Interface mutations in a minibinder against Vibrio NifW

A lone arginine stands out among the leucines, aromatic rings and polar side chains of a mostly helical site on the target, the nitrogenase-stabilizing/protective protein NifW from Vibrio. A 69-residue minibinder was modelled against this site, facing it mainly with its second and third helices. All structures and binding outcomes below are a computer model's predictions about the interface, not measurements.

Target sequence: MDHIDPEEFLEDLEELSTAEAFLDYFDIDYEPELVERKHIQLLRLFQKLLSSQPARLSEYRYYHQTLSIAYRQLALGREPAFDSHGCQSCHSTECGSLTVVEEERP

Starting binder, the initial lead: MTKEEGIREVRAFVRSKGPEISFSDFRMATLSIHKRLDGSDEDFREVVDAGLDVLEEIEAALEAAAAAS

Predicted starting complex, target first:
């Protein structure tokens, strides 16, 4: 990315209103239909991850890395080929994924 | 501002926006609270988590409405 003044970066973000605008700003490849359908879930993932390091909330690279991670998690949840974990017997296998526990997971 | 005040503020904001809340809306609200919050990074994360809980409620309501259509 070109050099960016942190204040100009934050002003640019204020003008971005949609999930697609954020993804385009950071040059992240995405599926438009998925993002339109799950934009609130993407917002939740993104903001949750961003809050883990609040000191970096003015850093372009932090937002870019974080949005990339959030989108990847959103996209993986859409693909059944992963089955959500490595044991390949994907159902709410009581590794903390019971229906009640699953509802409490961010 | 205290953590509890921040939680109350972010919840009210997200509920007032409802399903039309934008990425910019949530970000600006949480950054405004972060600047005013007298607390640790963990306190800020709890504020964000409270707002995310309301977003989850909104998402669930949207999904329920879509399933009922």
């Amino acid at each position: 990315m070109d050099h960016i003044d942190p204040e100009e970066f934050l002003e640019d973000l204020e003008e971005l209103s949609t999930a697609e605008a954020f993804l385009d700003y950071f040059d992240i490849d995405y599926e438009p239909e998925l993002v339109e359908r799950k934009h609130i879930q993407l917002l939740r993932l993104f903001q949750k991850l961003l809050s883990s390091q609040p000191a970096r909330l003015s850093e372009y690279r932090y937002y870019h890395q974080t949005l990339s991670i959030a989108y990847r998690q959103l996209a993986l949840g859409r693909e059944p080929a992963f089955d959500s974990h490595g044991c390949q017997s994907c159902h709410s296998t009581e590794c903390g994924s019971l229906t009640v526990v699953e509802e409490e997971r961010p | 501002m205290t953590k509890e005040e921040g939680i109350r503020e972010v919840r009210a904001f997200v509920r007032s926006k409802g399903p039309e809340i934008s990425f910019s809306d949530f970000r600006m609200a949480t950054l405004s609270i972060h600047k005013r919050l007298d607390g640790s990074d963990e306190d800020f994360r709890e504020v964000v988590d409270a707002g995310l809980d309301v977003l989850e409620e909104i998402e669930a309501a949207l999904e329920a409405a879509a399933a009922a259509s």

Each round mutated the current lead, the best design up to that point. Mutated residues always belong to the binder.

Round 1. Glu56Ala left the ranking essentially unchanged. The glutamate, on helix 3, had formed a salt bridge with target Arg44, which alanine only grazed. The bridge appeared dispensable, and the starting design remained the lead.

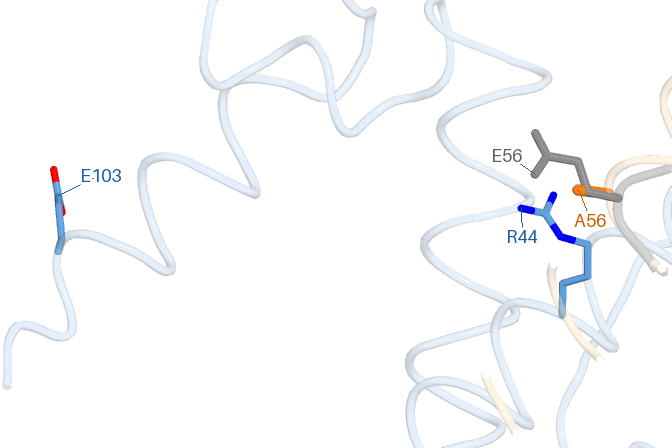
Glu56Ala, with the old side chain in gray, the new one in orange, and target Arg44 and Glu103 in blue. These views use one predicted model apiece and draw its polar contacts as dashes; a bond that most other predictions lack is treated as absent in the text.

Round 2. Phe23Asn with Arg45His ranked far worse. Phe23, on helix 2, had nestled among target Ala19, Phe22, Leu42, Leu43 and Phe46, while Arg45 had hydrogen-bonded to the backbone of target Ser52. The mutant could not be placed reliably. Lost hydrophobic packing was a plausible cause, although the mutations were not separated.

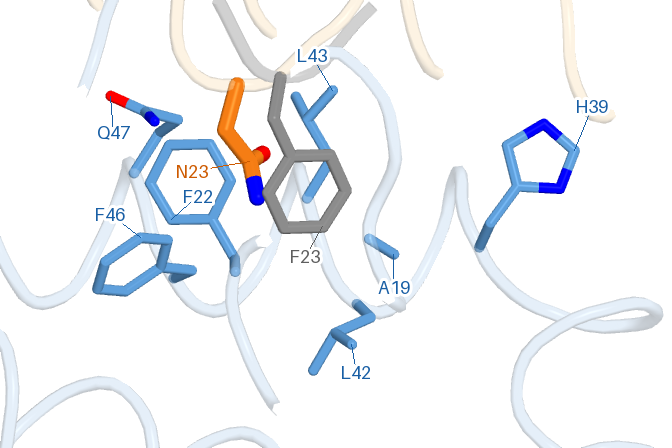
Phe23Asn among target Ala19, Phe22, Leu42, Leu43 and Phe46.

Round 3. For Ser24Thr with Val48Glu, the predicted effect was negative. Ser24 had hydrogen-bonded to the backbone of target Glu14, and Val48 had rested against target Ser51. Crowding by threonine's methyl group or partial burial of glutamate's charge might have contributed, but the mutant's pose was too uncertain to tell.

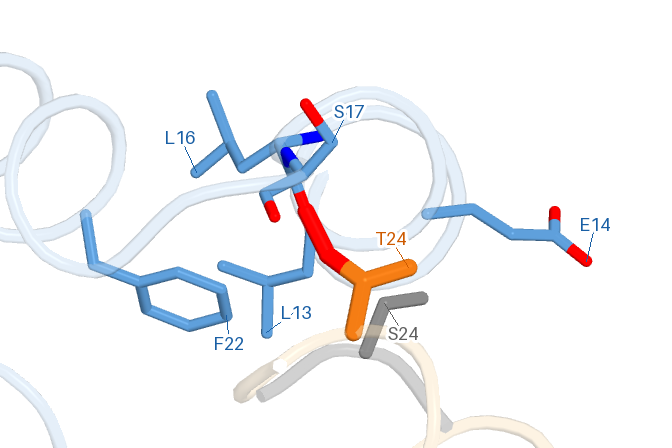
Ser24Thr near target Leu13, Glu14, Leu16 and Ser17.

Round 4. Leu52Asp was predicted to bind about as well as the current lead and was not retained. Aspartate preserved leucine's contacts from helix 3 to target Arg44 and Lys48 and added salt bridges with both. The cost of stripping water from these charges may have offset their attraction.

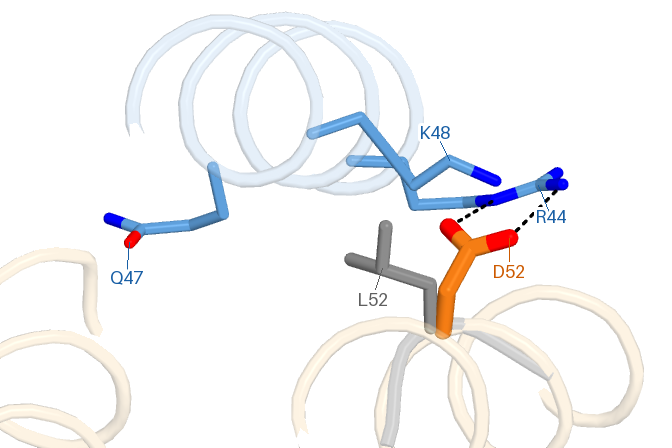
Leu52Asp beside target Arg44, Gln47 and Lys48.

Round 5. Asp49Trp with Ile58Glu had a neutral predicted effect, so the lead stood. Tryptophan exchanged a salt bridge with target Lys48 for packing against it and a hydrogen bond to target Ser51. Position 58 was peripheral before and after. Elsewhere, binder Phe23 lost touch with target Ala19 and Leu42 but reached Gln47, so gains and losses may have cancelled.

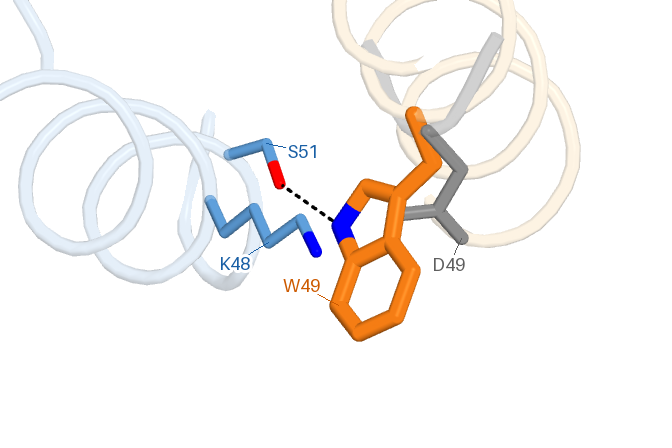
Asp49Trp with target Lys48 and Ser51.

Round 6. With Ser22Thr and Phe44Tyr, the modelled interface improved, and both entered the lead. Loop residue 22 still touched target Ser17, and the ring at 44, on helix 3, still lay against target Ser51, Pro54 and Leu57. These unchanged contacts did not explain the gain, and neither mutation could be credited alone.

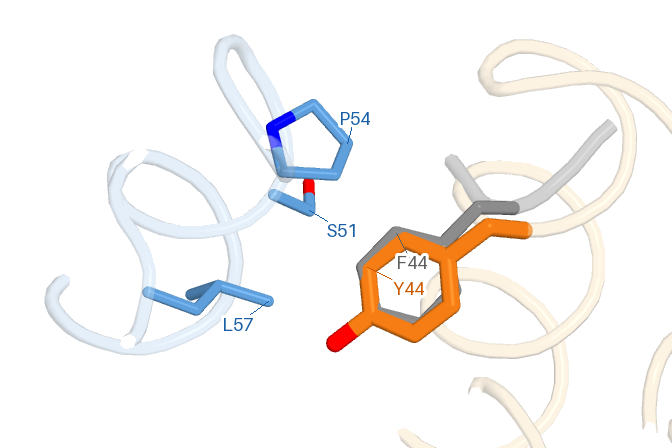
Phe44Tyr beside target Ser51, Pro54 and Leu57.

Round 7. Phe26Met with Arg45Tyr ranked about level with the current lead and was set aside. Methionine kept the ring's contacts with target Leu43 and Gln47, suggesting that a flexible hydrophobic chain could serve there. Tyrosine hydrogen-bonded to target Lys48, whereas arginine had bonded to the backbone of target Ser52.

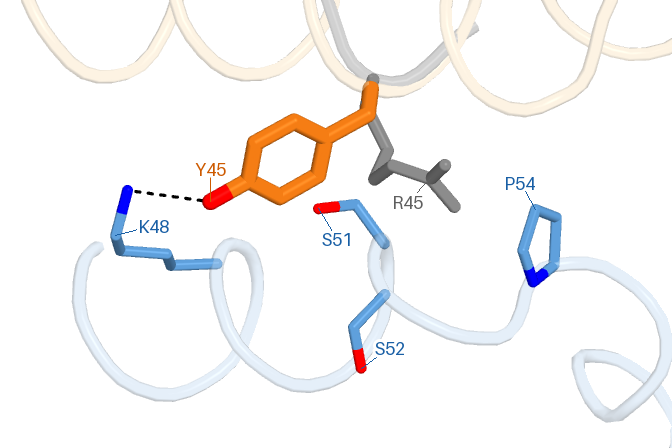
Arg45Tyr near target Lys48, Ser51 and Ser52.

Round 8. Met28Phe with Glu56Ala made no appreciable difference to predicted binding, and neither was kept. On helix 2, phenylalanine lost methionine's contact with target Glu14 and found no lasting partner. Alanine touched target Arg44 without the salt bridge, which again seemed to matter little.

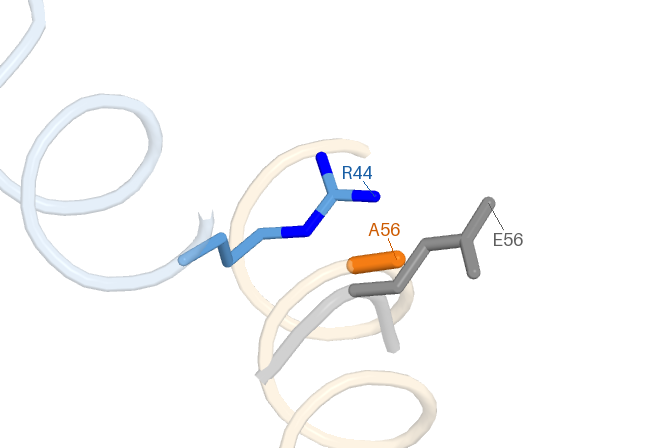
Glu56Ala next to target Arg44.

Round 9. Leu52Asn ranked about the same, leaving the lead in place. Asparagine gave up leucine's contact with target Lys48 but stayed against target Arg44 and hydrogen-bonded to its backbone. As in round 4, the position seemed to tolerate a polar residue without benefiting.

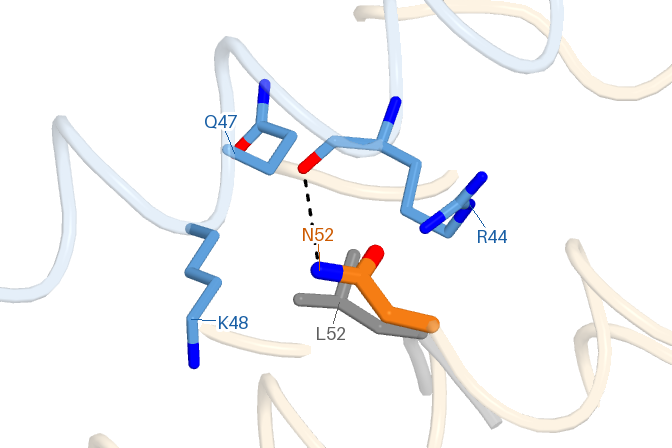
Leu52Asn with target Arg44, Gln47 and Lys48.

Round 10. Phe23Asn with Glu59Ile was predicted to bind far worse. Within the target's hydrophobic cluster, asparagine reached only Phe22 and Leu43, and its backbone no longer bonded to that of target Ser17. Ile59 gained contact with target Ile40 but lacked glutamate's salt bridge to target Arg44. Both large losses so far shared Phe23Asn, making it the likely, though unisolated, cause.

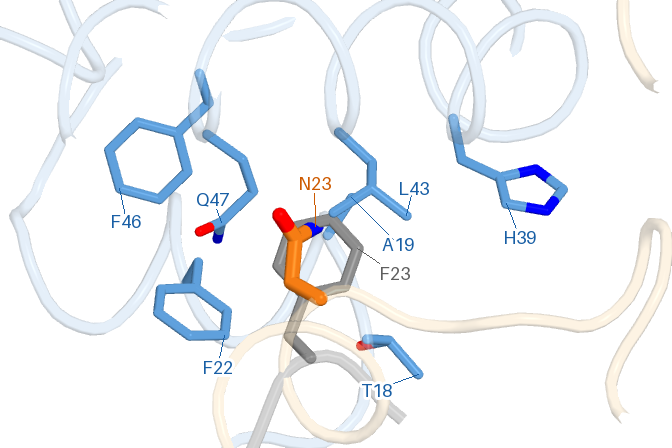
Phe23Asn among target Ala19, Phe22, Leu43 and Phe46.

Round 11. Arg27Asn was expected to enhance affinity and was carried forward. Arginine, on helix 2, had lain against target Leu13 and Tyr63, hydrogen-bonding to the latter. Asparagine left Leu13, kept the Tyr63 interactions and added a hydrogen bond to target Gln47. A compact polar group probably suited this spot better than a long, charged one.

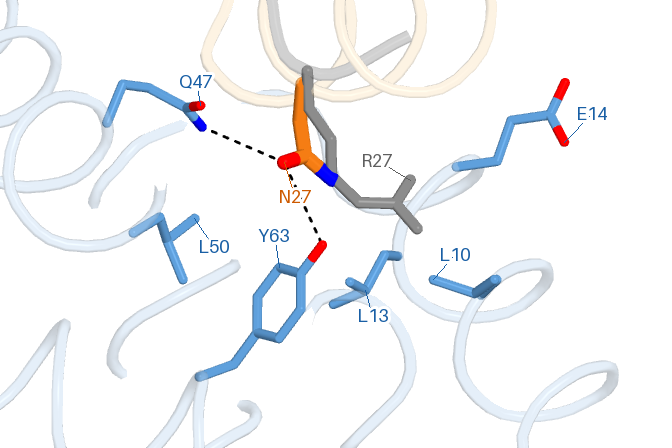
Arg27Asn near target Leu13, Gln47 and Tyr63.

Round 12. After Leu31Phe and Tyr44Leu, the modelled interface deteriorated sharply. Residue 31 switched from target Leu57 to Leu10, while residue 44 kept target Pro54 but lost Ser51 and Leu57. Binder His34 also parted from Pro54, and binder Asn27 lost its hydrogen bond to target Tyr63. Together, the mutations apparently loosened the hold on the target loop bearing Pro54 and Leu57.

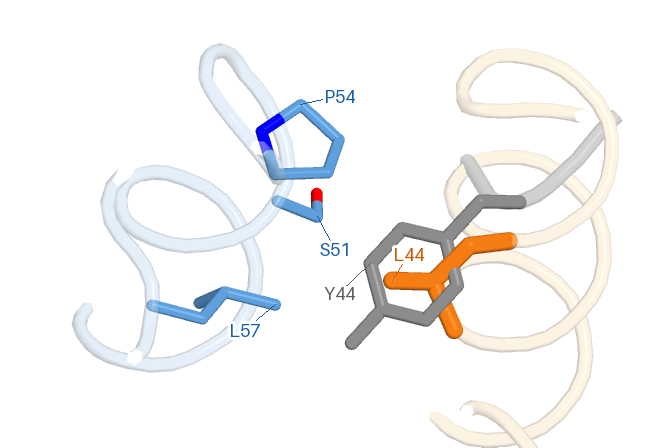
Tyr44Leu beside target Ser51, Pro54 and Leu57.

Round 13. The reversions Asn27Arg and Tyr44Phe ranked worse. Arginine touched target Leu13 but lacked asparagine's hydrogen bonds to target Gln47 and Tyr63, while phenylalanine kept tyrosine's partners. Given round 11, position 27 could account for the decline, leaving the role of the tyrosine hydroxyl open.

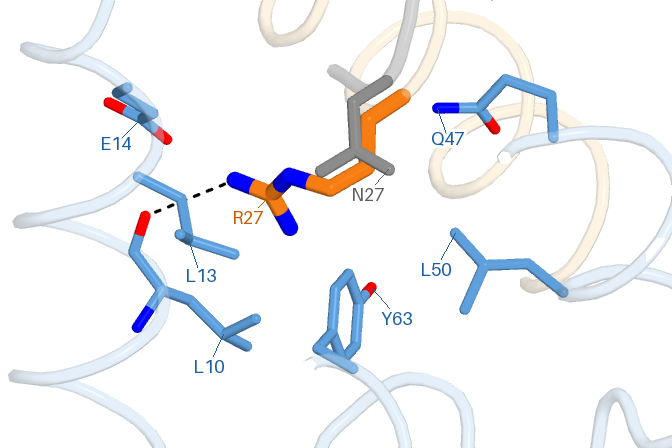
Asn27Arg with target Leu13, Gln47 and Tyr63.

Round 14. Ser24Lys with Leu55Lys had a strongly negative predicted effect. Lys24 formed a salt bridge with target Glu14 but lost serine's hydrogen bond to the backbone of target Leu16. Lys55 abandoned leucine's packing against target Leu43 and Arg44 and merely brushed Gln47. The binder shifted, and its Phe23 lost the backbone bond to target Ser17. Long, charged chains seemed ill suited to one or both positions.

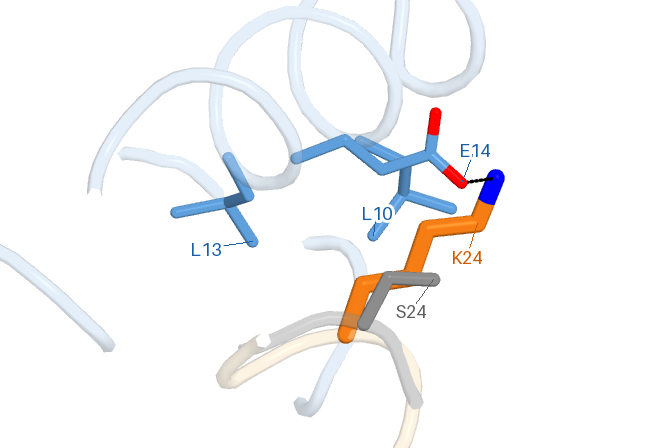
Ser24Lys near target Leu10, Leu13 and Glu14, with the old binder superimposed on the new pose.

Round 15. Thr30Leu with Leu52Asn was predicted to bind better and became the current lead. Threonine, on helix 2, had scarcely reached target Gln47, whereas the longer leucine settled against it. Asn52 again bonded to the backbone of target Arg44. Because Leu52Asn alone had been neutral, albeit in an earlier lead, Leu30 was the likelier contributor.

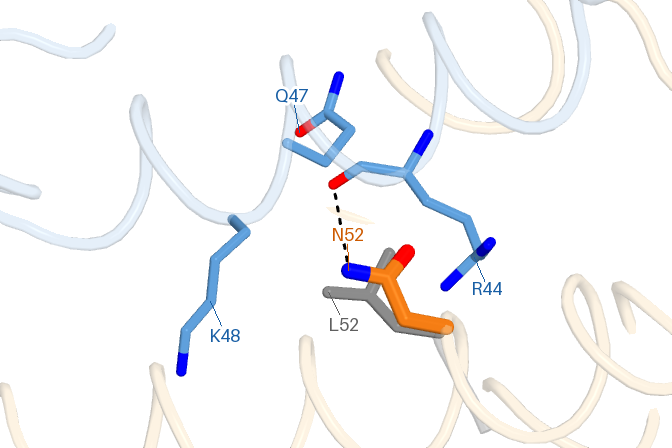
Leu52Asn beside target Arg44, Gln47 and Lys48.

Round 16. Asn27Ser left predicted binding much as it was, and asparagine stayed. Serine lost contact with target Tyr63 but preserved the hydrogen bond to target Gln47. This suggested that the bond to Gln47, which arginine lacked, mattered more.

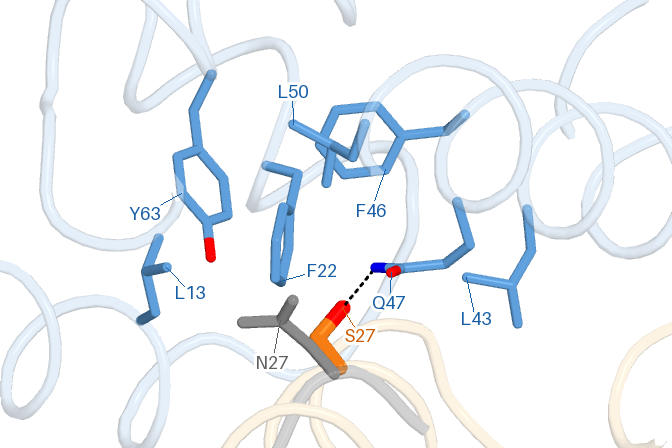
Asn27Ser near target Gln47, Leu50 and Tyr63.

Round 17. Leu30Thr with Tyr44Phe was expected to reduce affinity. Threonine largely withdrew from target Gln47, while the ring at 44 still met target Ser51, Pro54 and Leu57. The result was consistent with useful packing by Leu30, although the missing tyrosine hydroxyl may also have counted.

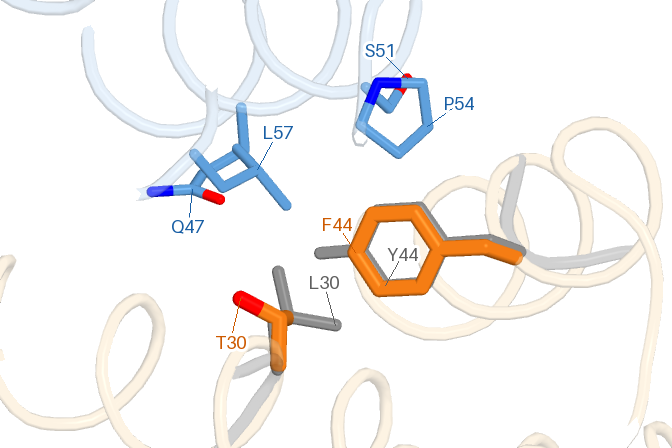
Tyr44Phe and Leu30Thr with target Gln47, Ser51, Pro54 and Leu57.

The best design overall came from round 15 and ranked far better than the start, with a confidently predicted interface. It carried Ser22Thr, Arg27Asn, Thr30Leu, Phe44Tyr and Leu52Asn.

Final sequence: MTKEEGIREVRAFVRSKGPEITFSDFNMALLSIHKRLDGSDEDYREVVDAGNDVLEEIEAALEAAAAAS

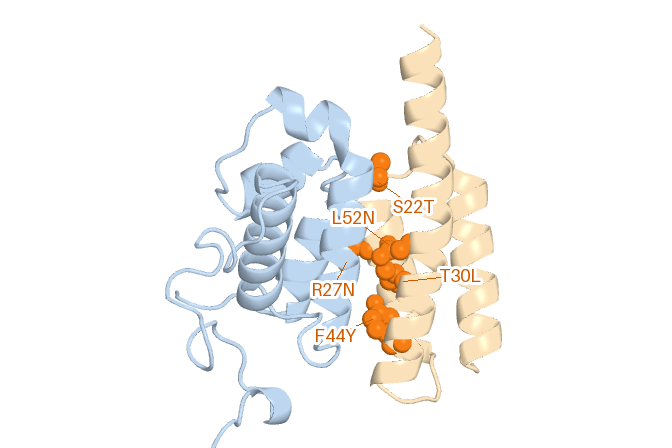
The final complex, with the target in pale blue, the binder in pale orange and side chains that differ from the start as orange spheres.

The predictions favored a binder that held three parts of NifW. The target's hydrophobic cluster around Phe22, Leu43 and Phe46 appeared to need a large nonpolar side chain, supplied by binder Phe23. Target Gln47 was best served by a short hydrogen-bonding residue at binder position 27, asparagine or serine, with leucine packing alongside at 30. The target loop at Pro54 and Leu57 suited an aromatic ring at binder position 44 together with Leu31, and tyrosine at 44 ranked better than phenylalanine when introduced with Thr22.

Binder positions 52 and 56 were tolerant, and adding or removing salt bridges there changed little. Judging from paired mutations, the predictions also favored keeping binder Ser24, Val48 and Leu55, and avoiding a small polar residue at 23, lysines at 24 and 55, threonine at 24 with glutamate at 48, and phenylalanine at 31 with leucine at 44.